# Mutating an antibody Fv against A-type ATP synthase subunit F

The binder covers a mixed surface on subunit F of an archaeal A-type ATP synthase: a short strand, a helix that ends in a cluster of charged residues, and part of a second helix with the loop that follows it.

Target sequence: MELAVIGKSEFVTGFRLAGISKVYETPDIPATESAVRSVLEDKSVGILVMHNDDIGNLPEVLRKNLNESVQPTVVALGGSGSGSTSLREKIKQAVGVDLWK

Starting Fv: VH: QVQLVQSGAEVKKPGASVKVSCKASGYTFTSGSIHWVRQAPGQGLEWMGYINTYFGQASYHQNFKDRVTMTRDTSISTAYMELSRLRSDDTAVYYCARPDPERLYSFEFAIWGQGTTVTVSS VL: DIVMSQSPSSLSASVGDRVTITCKSSQSLYNSNRKKNELAWYQQKPGKSPKLLIYWASSRESGVPDRFSGSGSGTDFTLTISSLQPEDFATYYCQQSLKGYTFGQGTKLEIK

A model of the two together, with the target as the first chain:
């Protein structure tokens, strides 16, 4: 069960440096939609991490599917009101398991 | 129009290798996976593996793991399947296929290439 | 690997007949995350690529005549052709896509 990340360069760079291999670097809405469809096609992905703004910009059908998704479990980060809780802790809270162990 | 177009027929001797190409058009090539399926004469369909075209990461069925290599070239929207150490029972039609790029959570093969006949004979 | 077994291996029938082909899997094909059975049916005519007929056990692919229907869940699945037409004589395959990808061995439908 793997973790995937979709986002703009500044969002995904830290994940890439942390050793996450399934990083989709998406500069615009069409690329983001395409990456989401690719991740949903990928049976090996258990967790999808995206910026809240990128989720919000998706068509309603995709937003609803991501919000209801169990596999992958979607972890939304960033945006207005976002705390400084570490990514590791947010994923652990969402999944109930520490994936970096 | 979403299409997968494959390279032409090949005749090979035992021990050789064959590389079949599959050119995609009508969708974003890196938005999904390309699968490879073969069919020996008079036989059923046999799934060989797939490649994630964005990362170039492949996953192979155990029966082919030590002889097959799947690659892609994103600059020309083309996937490749190479089968090495060919035997006469590798004579088959080789298909590339993929799920519908517009259907969510889709794993069934809605799009197929026309097939590439590979004949392995002494 | 999930084993897929089709029945019958071959079948002779006449135009207008109702035909039933079954497919059994060694494990349930229900994907609880997507709430779908990961089972598809394909038609293949000699010299041609397979053509998707049914996905998610019972959903008909666009352009497929409504005489084709799929049913079943879990481990037991059925393809039904309600009134055979001359163009329906072909080989039919089921396929699971829950864990890897496995085809049934095929059912050849021949004219009587």
């Amino acid at each position: 069960m793997e973790l995937a990340v979709i986002g703009k360069s500044e969002f995904v760079t830290g994940f890439r440096l942390a050793g996450i291999s399934k990083v989709y670097e998406t500069p615009d809405i069409p690329a983001t939609e395409s990456a989401v469809r690719s991740v949903l096609e990928d049976k090996s992905v258990g967790i999808l991490v995206m910026h809240n703004d990128d989720i919000g910009n998706l068509p309603e059908v995709l937003r609803k599917n991501l919000n209801e998704s169990v596999q992958p479990t979607v972890v939304a980060l960033g945006g207005s009101g976002s705390g400084s809780t570490s990514l590791r802790e947010k994923i652990k809270q969402a999944v109930g398991v520490d994936l970096w162990k | 129009q979403v299409q997968l177009v494959q390279s032409g027929a090949e005749v090979k001797k035992p021990g050789a290798s064959v590389k079949v190409s599959c050119k995609a058009s009508g969708y974003t090539f890196t938005s999904g996976s390309i699968h490879w399926v073969r069919q020996a004469p008079g036989q059923g369909l046999e799934w060989m593996g797939y490649i994630n075209t964005y990362f170039g990461q492949a996953s192979y069925h155990q029966n082919f793991k030590d002889r097959v290599t799947m690659t892609r070239d994103t600059s020309i929207s083309t996937a490749y399947m190479e089968l090495s150490r060919l035997r006469s029972d590798d004579t088959a039609v080789y298909y590339c296929a993929r799920p519908d790029p517009e259907r969510l959570y889709s794993f069934e093969f809605a799009i197929w290439g026309q097939g590439t006949t590979v004949t392995v004979s002494s | 690997d999930i084993v897929m077994s089709q029945s019958p291996s071959s079948l002779s029938a006449s135009v207008g007949d109702r035909v039933t082909i079954t497919c059994k899997s060694s494990q349930s094909l229900y994907n609880s995350n997507r709430k779908k059975n990961e089972l598809a049916w394909y038609q293949q005519k000699p010299g041609k690529s397979p053509k998707l007929l049914i996905y998610w056990a019972s959903s008909r692919e666009s352009g497929v005549p409504d005489r084709f229907s799929g049913s079943g869940s879990g481990t037991d699945f059925t393809l039904t052709i309600s009134s055979l037409q001359p163009e329906d004589f072909a080989t039919y395959y089921c396929q699971q896509s829950l864990k890897g990808y496995t085809f049934g061995q095929g059912t050849k439908l021949e004219i009587k």

All structures and binding outcomes here are computed, and none comes from an experiment. Numbering runs sequentially along each chain and follows no antibody scheme. Binder residues are labelled heavy or light, and the rest belong to the target. Each step mutates the parent, the best design so far, and is compared with it.

## Step 1: heavy serine 33 to leucine

Heavy Ser33, in CDR-H1, hydrogen bonds to target Glu41 through both backbone and side chain. With leucine, the design is far superior by the score and becomes the parent. The backbone bond survives, and light Tyr101 now rests against target Lys43. The hydroxyl appears dispensable, and the larger side chain may help seat the binder around the end of the helix.

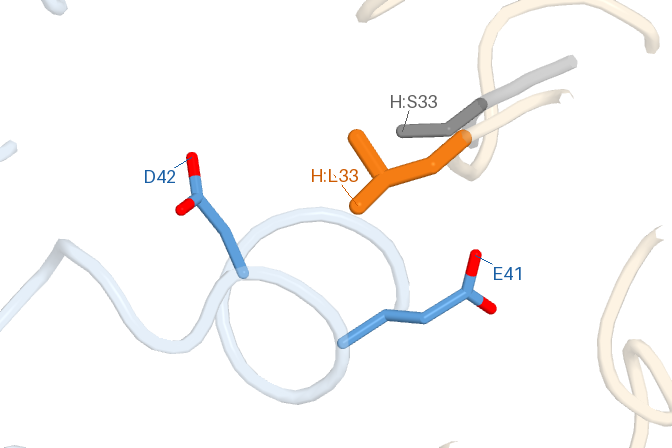
Heavy serine 33 to leucine, with the old side chain in gray, the new one in orange, and target Glu41 and Asp42 in blue. Each close-up shows one of several predicted models, with close polar atoms joined by dashes; the text follows the consensus of the predictions, so the two can differ.

## Step 2: light arginine 34 to asparagine

In this parent, light Arg34 of CDR-L1 only grazes target Gln71. The asparagine variant is predicted to bind more weakly and is dropped. It has no lasting contact at this position, and nearby hydrogen bonds rearrange. Heavy Glu102 loses its salt bridge to Arg37, and light Gly100 its backbone bond to Lys43, so the cost may be indirect.

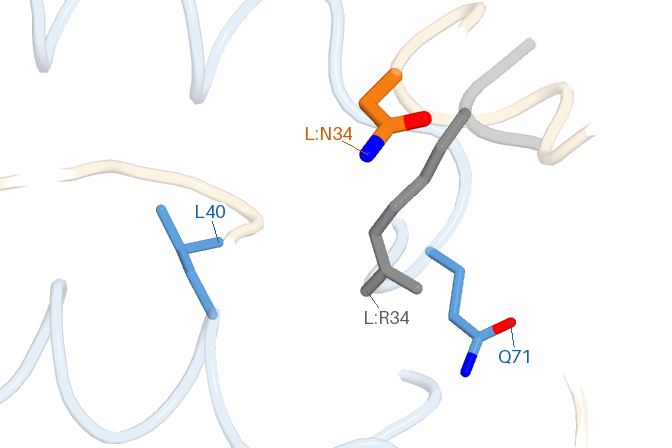
Light arginine 34 to asparagine, with target Leu40 and Gln71.

## Step 3: light asparagine 33 to phenylalanine

Light Asn33, also in CDR-L1, lies against target Val70 and Gln71 and hydrogen bonds to the latter. Phenylalanine is far inferior by the score, so asparagine stays. The ring touches only Val70, and heavy Ser31 loses its backbone bond with Ser38. Giving up Gln71 altogether may contribute to the penalty.

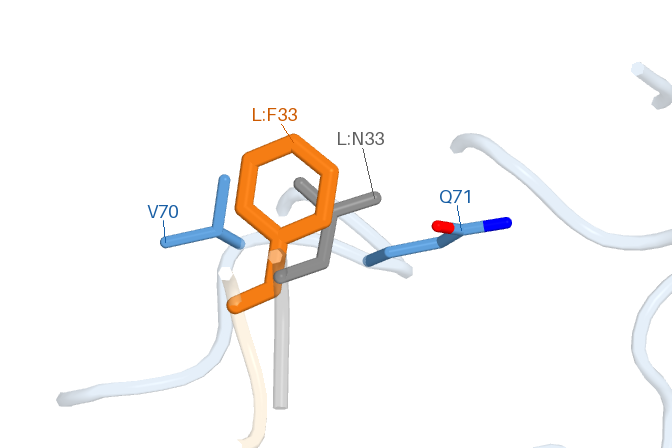
Light asparagine 33 to phenylalanine, beside target Val70 and Gln71.

## Step 4: heavy tyrosine 54 to arginine

In CDR-H2, heavy Tyr54 leans on target Tyr24 and hydrogen bonds to the backbone of Glu25. By the model, the arginine variant is less likely to bind, and it is set aside. Arginine keeps both interactions, but heavy Ser31 lets go of Ser34 and Ser38, and the salt bridge from heavy Glu102 to Arg37 disappears. A long, charged side chain here may disturb the neighbouring helix contacts.

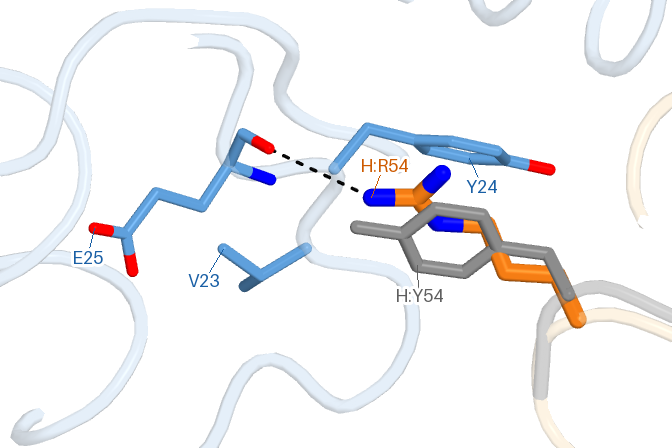
Heavy tyrosine 54 to arginine, with target Val23, Tyr24 and Glu25.

## Step 5: heavy phenylalanine 107 to tyrosine

Heavy Phe107, in CDR-H3, sits against target Glu41 and Lys43. Tyrosine leaves predicted binding about the same, and the parent stands. The ring meets the same residues, and its added hydroxyl finds no evident partner.

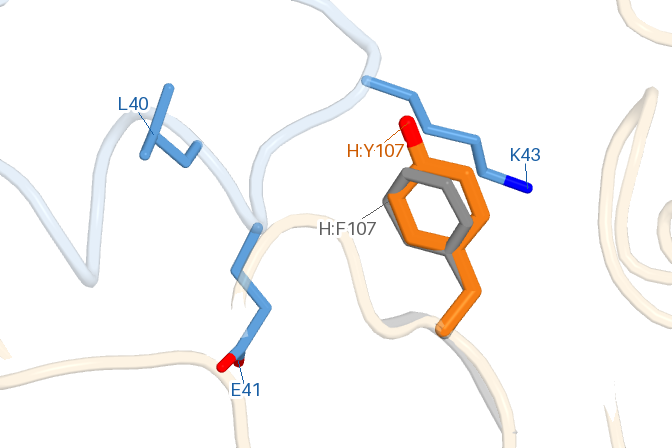
Heavy phenylalanine 107 to tyrosine, near target Leu40, Glu41 and Lys43.

## Step 6: heavy serine 31 to threonine

Heavy Ser31, in CDR-H1, touches target Ser34 and shares a backbone-to-backbone hydrogen bond with Ser38. The threonine variant is predicted to bind more tightly and is carried forward. Threonine both touches Ser34 and hydrogen bonds to it, while the backbone of heavy Gly32 now bonds to Ser38. Its branched side chain may hold the hydroxyl in a better orientation.

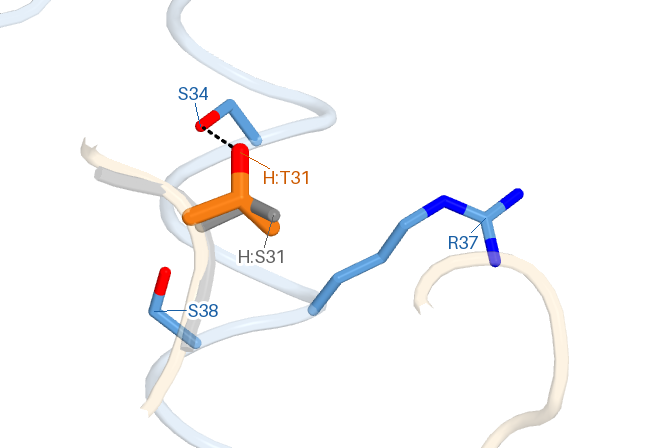
Heavy serine 31 to threonine, with target Ser34, Arg37 and Ser38.

## Step 7: heavy tyrosine 54 to asparagine

Heavy Tyr54 still contacts target Tyr24 and bonds to the Glu25 backbone. Asparagine is about level by the score and is not adopted. It keeps the Tyr24 contact but loses the bond, while heavy Gln57 gains a hydrogen bond to Lys22. Either that compensates, or the Glu25 bond contributes little.

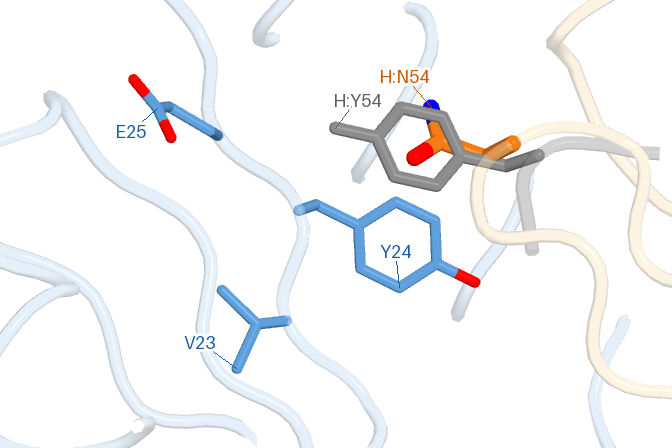
Heavy tyrosine 54 to asparagine, beside target Val23, Tyr24 and Glu25.

## Step 8: light tyrosine 101 to arginine

Light Tyr101, in CDR-L3, rests against target Lys43. Arginine makes the design far less likely to bind, by the model, and is rejected. It forms a salt bridge with Glu41, but the binder shifts: heavy Arg98 loses its own bridge to Glu41, and heavy Thr31 leaves Ser34. The new charge probably competes for an occupied partner at the expense of the wider fit.

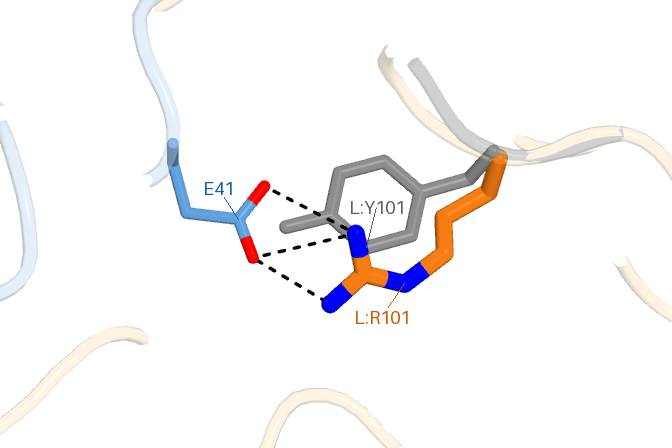
Light tyrosine 101 to arginine, with target Glu41 and the old binder overlaid on the new pose.

## Step 9: light leucine 98 to valine

Light Leu98, in CDR-L3, makes only glancing contact with target Lys43. Predicted binding is essentially unchanged with valine, so leucine remains. Valine is just as peripheral, which suggests that neither side chain carries much of the interface.

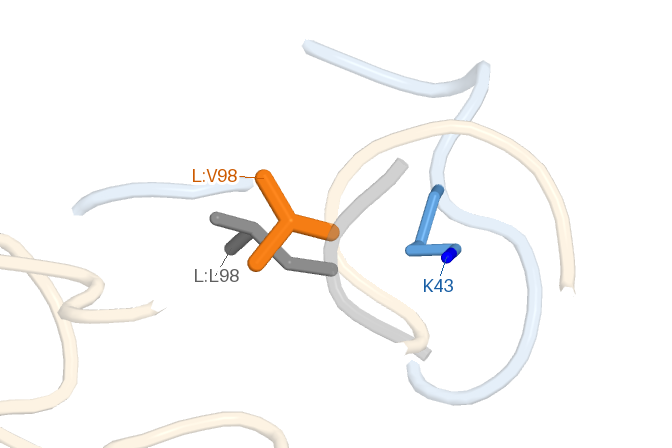
Light leucine 98 to valine, near target Lys43.

## Step 10: light arginine 34 to tyrosine

In the current parent, light Arg34 hydrogen bonds to the backbone of target Leu40. The tyrosine variant is predicted to bind far more weakly and is discarded. Tyrosine bonds to the Gln71 backbone instead. Light Glu38 gains a salt bridge to Lys43, but light Gly100 and light Tyr101 lose their hold on that lysine. Together with step 2, this suggests that arginine helps position CDR-L3 against Lys43.

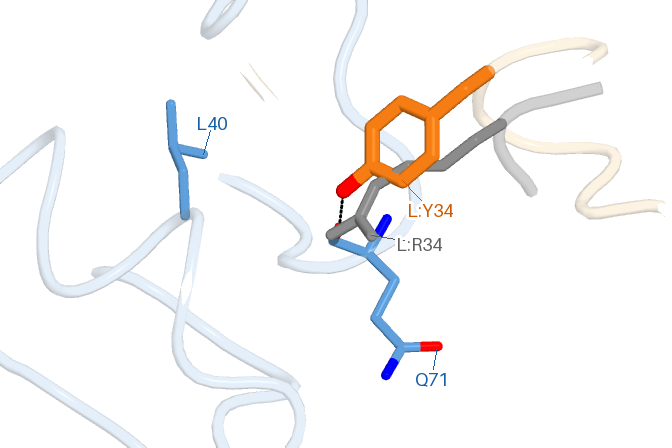
Light arginine 34 to tyrosine, with target Leu40 and Gln71.

## Step 11: heavy tyrosine 54 to valine

This mutation replaces the ring that meets target Tyr24 and bonds to the Glu25 backbone. Valine is inferior by the score, and tyrosine stays. The new side chain touches Tyr24, Ala35 and Ser38 without the Glu25 bond, and heavy Glu102 loses its backbone bond and salt bridge to Arg37. Asparagine gives up the Glu25 bond at no clear cost, so the lost bridge, also seen with arginine, is the likelier cause.

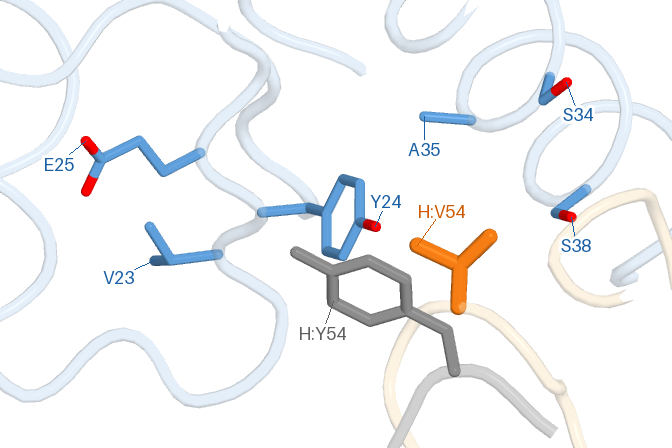
Heavy tyrosine 54 to valine, with target residues including Tyr24, Glu25, Ala35 and Ser38.

## Step 12: heavy serine 106 to asparagine

Heavy Ser106, in CDR-H3, scarcely reaches target Glu41. By the model, the asparagine variant is far less likely to bind, and the parent is kept. Its backbone bonds to Arg37, while heavy Glu102 loses its salt bridge to that residue. This exchange hardly explains so large a drop, though the loop may need a small residue here to keep its shape.

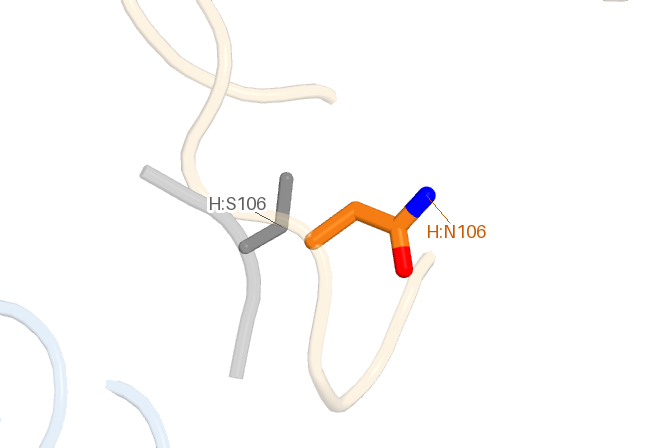
Heavy serine 106 to asparagine, with the old binder overlaid on the new pose.

## Step 13: heavy phenylalanine 55 to isoleucine

Heavy Phe55, in CDR-H2, lies across target Lys22, Val23 and Tyr24. Isoleucine is superior by the score, and this variant becomes the parent. It touches only Lys22 and Tyr24, but CDR-H1 gains contacts: the heavy Thr30 backbone bonds to Ser38, heavy Thr31 reaches Arg37, and heavy Leu33 settles against Glu41. A smaller hydrophobic group on the strand may let the neighbouring loop sit closer to the helix.

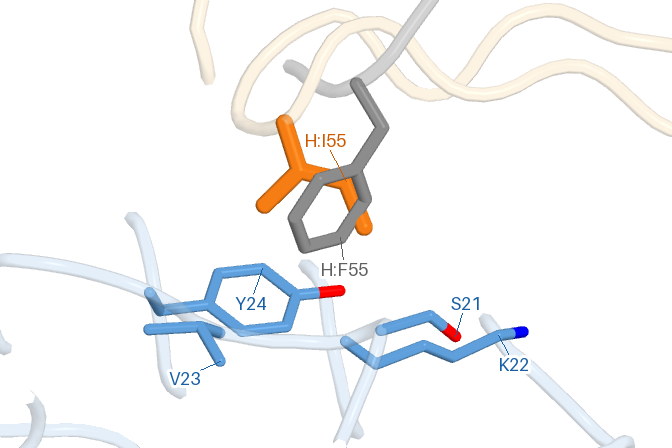
Heavy phenylalanine 55 to isoleucine, along target Ser21, Lys22, Val23 and Tyr24.

## Step 14: heavy arginine 98 to glycine

Heavy Arg98, in CDR-H3, forms a salt bridge with target Glu41. The glycine variant is predicted to bind about as tightly and does not replace the parent. Glycine makes no stable contact, heavy Thr31 loses its hydrogen bond to Ser34, and the bonds to Ser38 are redistributed. The bridge may offer little net benefit, since charges must shed water to pair.

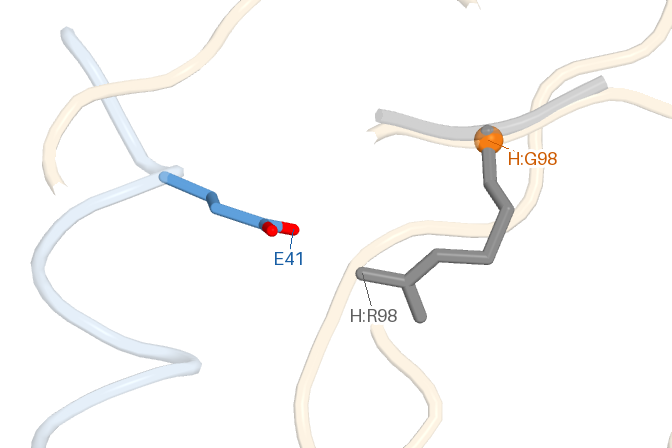
Heavy arginine 98 to glycine, with target Glu41.

## Step 15: light asparagine 33 to tyrosine

Light Asn33 still touches target Val70 and Gln71, with a hydrogen bond to Gln71. Tyrosine roughly ties by the score, so asparagine is retained. The bond goes, but tyrosine touches both residues, unlike phenylalanine in step 3. Contact with Gln71 may matter more than the bond itself, although the two rings are tested in different parents.

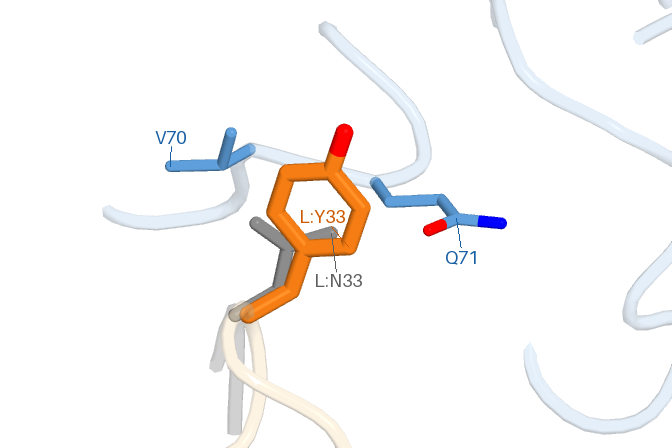
Light asparagine 33 to tyrosine, beside target Val70 and Gln71.

## Step 16: heavy tyrosine 105 to phenylalanine

Heavy Tyr105, in CDR-H3, presses against target Leu40 and Asn65 and hydrogen bonds to Ser69. Removing its hydroxyl leaves the design about as likely to bind, by the model, and the parent stands. Phenylalanine keeps the packing without the bond, so the ring probably does most of the work.

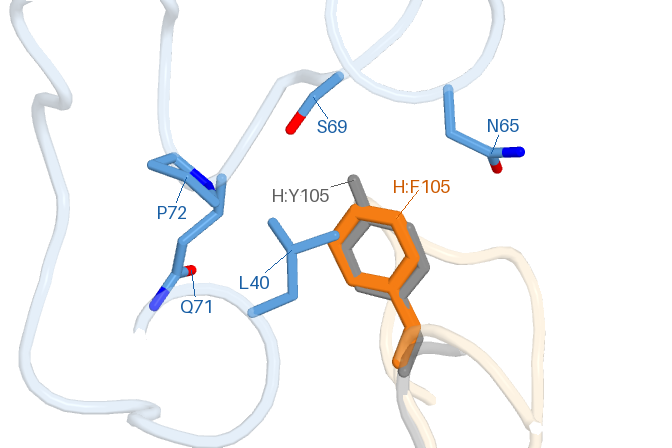
Heavy tyrosine 105 to phenylalanine, with target residues including Leu40, Asn65 and Ser69.

## Step 17: heavy phenylalanine 107 to tyrosine

The mutation of step 5 recurs in a parent that now has heavy Thr31 and heavy Ile55, with heavy Phe107 still against target Glu41 and Lys43. Predicted binding again holds about level, and phenylalanine stays. Tyrosine makes the same contacts, suggesting that the hydroxyl is tolerated but adds little in either background.

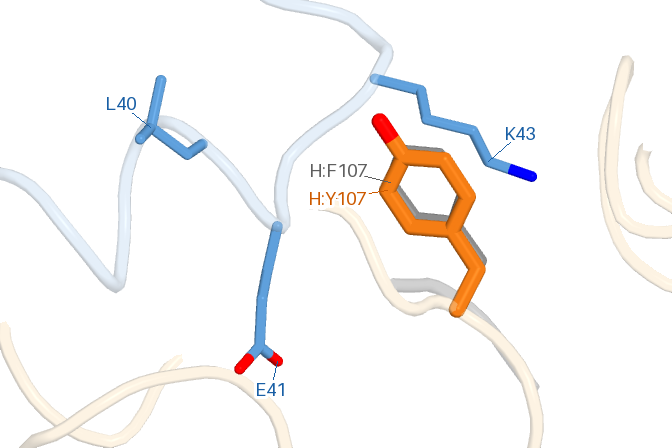
Heavy phenylalanine 107 to tyrosine, with target Leu40, Glu41 and Lys43.

## The resulting design

The best design in the series carries three heavy-chain mutations: serine 31 to threonine, serine 33 to leucine and phenylalanine 55 to isoleucine. It is far superior to the start by the score, and its interface is predicted with confidence.

Final Fv: VH: QVQLVQSGAEVKKPGASVKVSCKASGYTFTTGLIHWVRQAPGQGLEWMGYINTYIGQASYHQNFKDRVTMTRDTSISTAYMELSRLRSDDTAVYYCARPDPERLYSFEFAIWGQGTTVTVSS VL: DIVMSQSPSSLSASVGDRVTITCKSSQSLYNSNRKKNELAWYQQKPGKSPKLLIYWASSRESGVPDRFSGSGSGTDFTLTISSLQPEDFATYYCQQSLKGYTFGQGTKLEIK

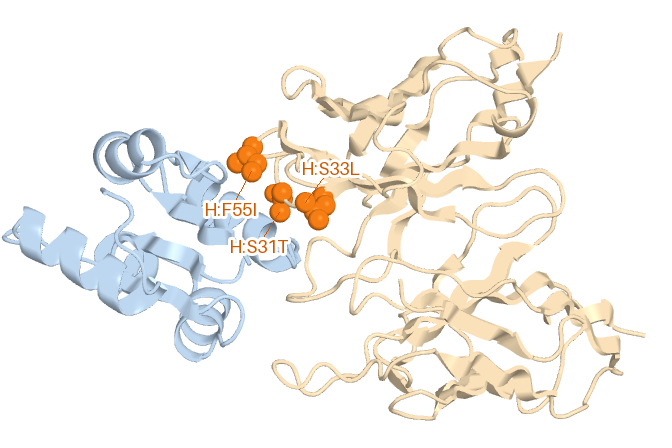
The whole final complex, with the target in pale blue, the binder in pale orange, and side chains that differ from the start as orange spheres.

## What this target wants from a binder

The predictions favor a close fit along the target stretch from Ser34 to Lys43. In CDR-H1, that means threonine at heavy 31 and leucine at heavy 33, with backbone groups bonding to Ser38 and Glu41. On the strand around Tyr24, isoleucine is preferred to phenylalanine at heavy 55, while heavy 54 accepts tyrosine or asparagine more readily than arginine or valine.

In CDR-H3, aromatic rings at heavy 105 and heavy 107 cover Leu40, Asn65, Glu41 and Lys43, and either phenylalanine or tyrosine serves. Heavy Leu104 contacts both helices but is untested. Serine is strongly preferred to asparagine at heavy 106, whereas the salt bridge from heavy Arg98 appears optional.

On the light chain, the predictions favor tyrosine at light 101 against Lys43, arginine over asparagine or tyrosine at light 34, and asparagine or tyrosine at light 33 to reach both Val70 and Gln71. They argue against phenylalanine at light 33 and a competing positive charge at light 101. They also warn against changes that loosen the hold on Arg37 or Lys43, even when the new side chain gains a contact of its own.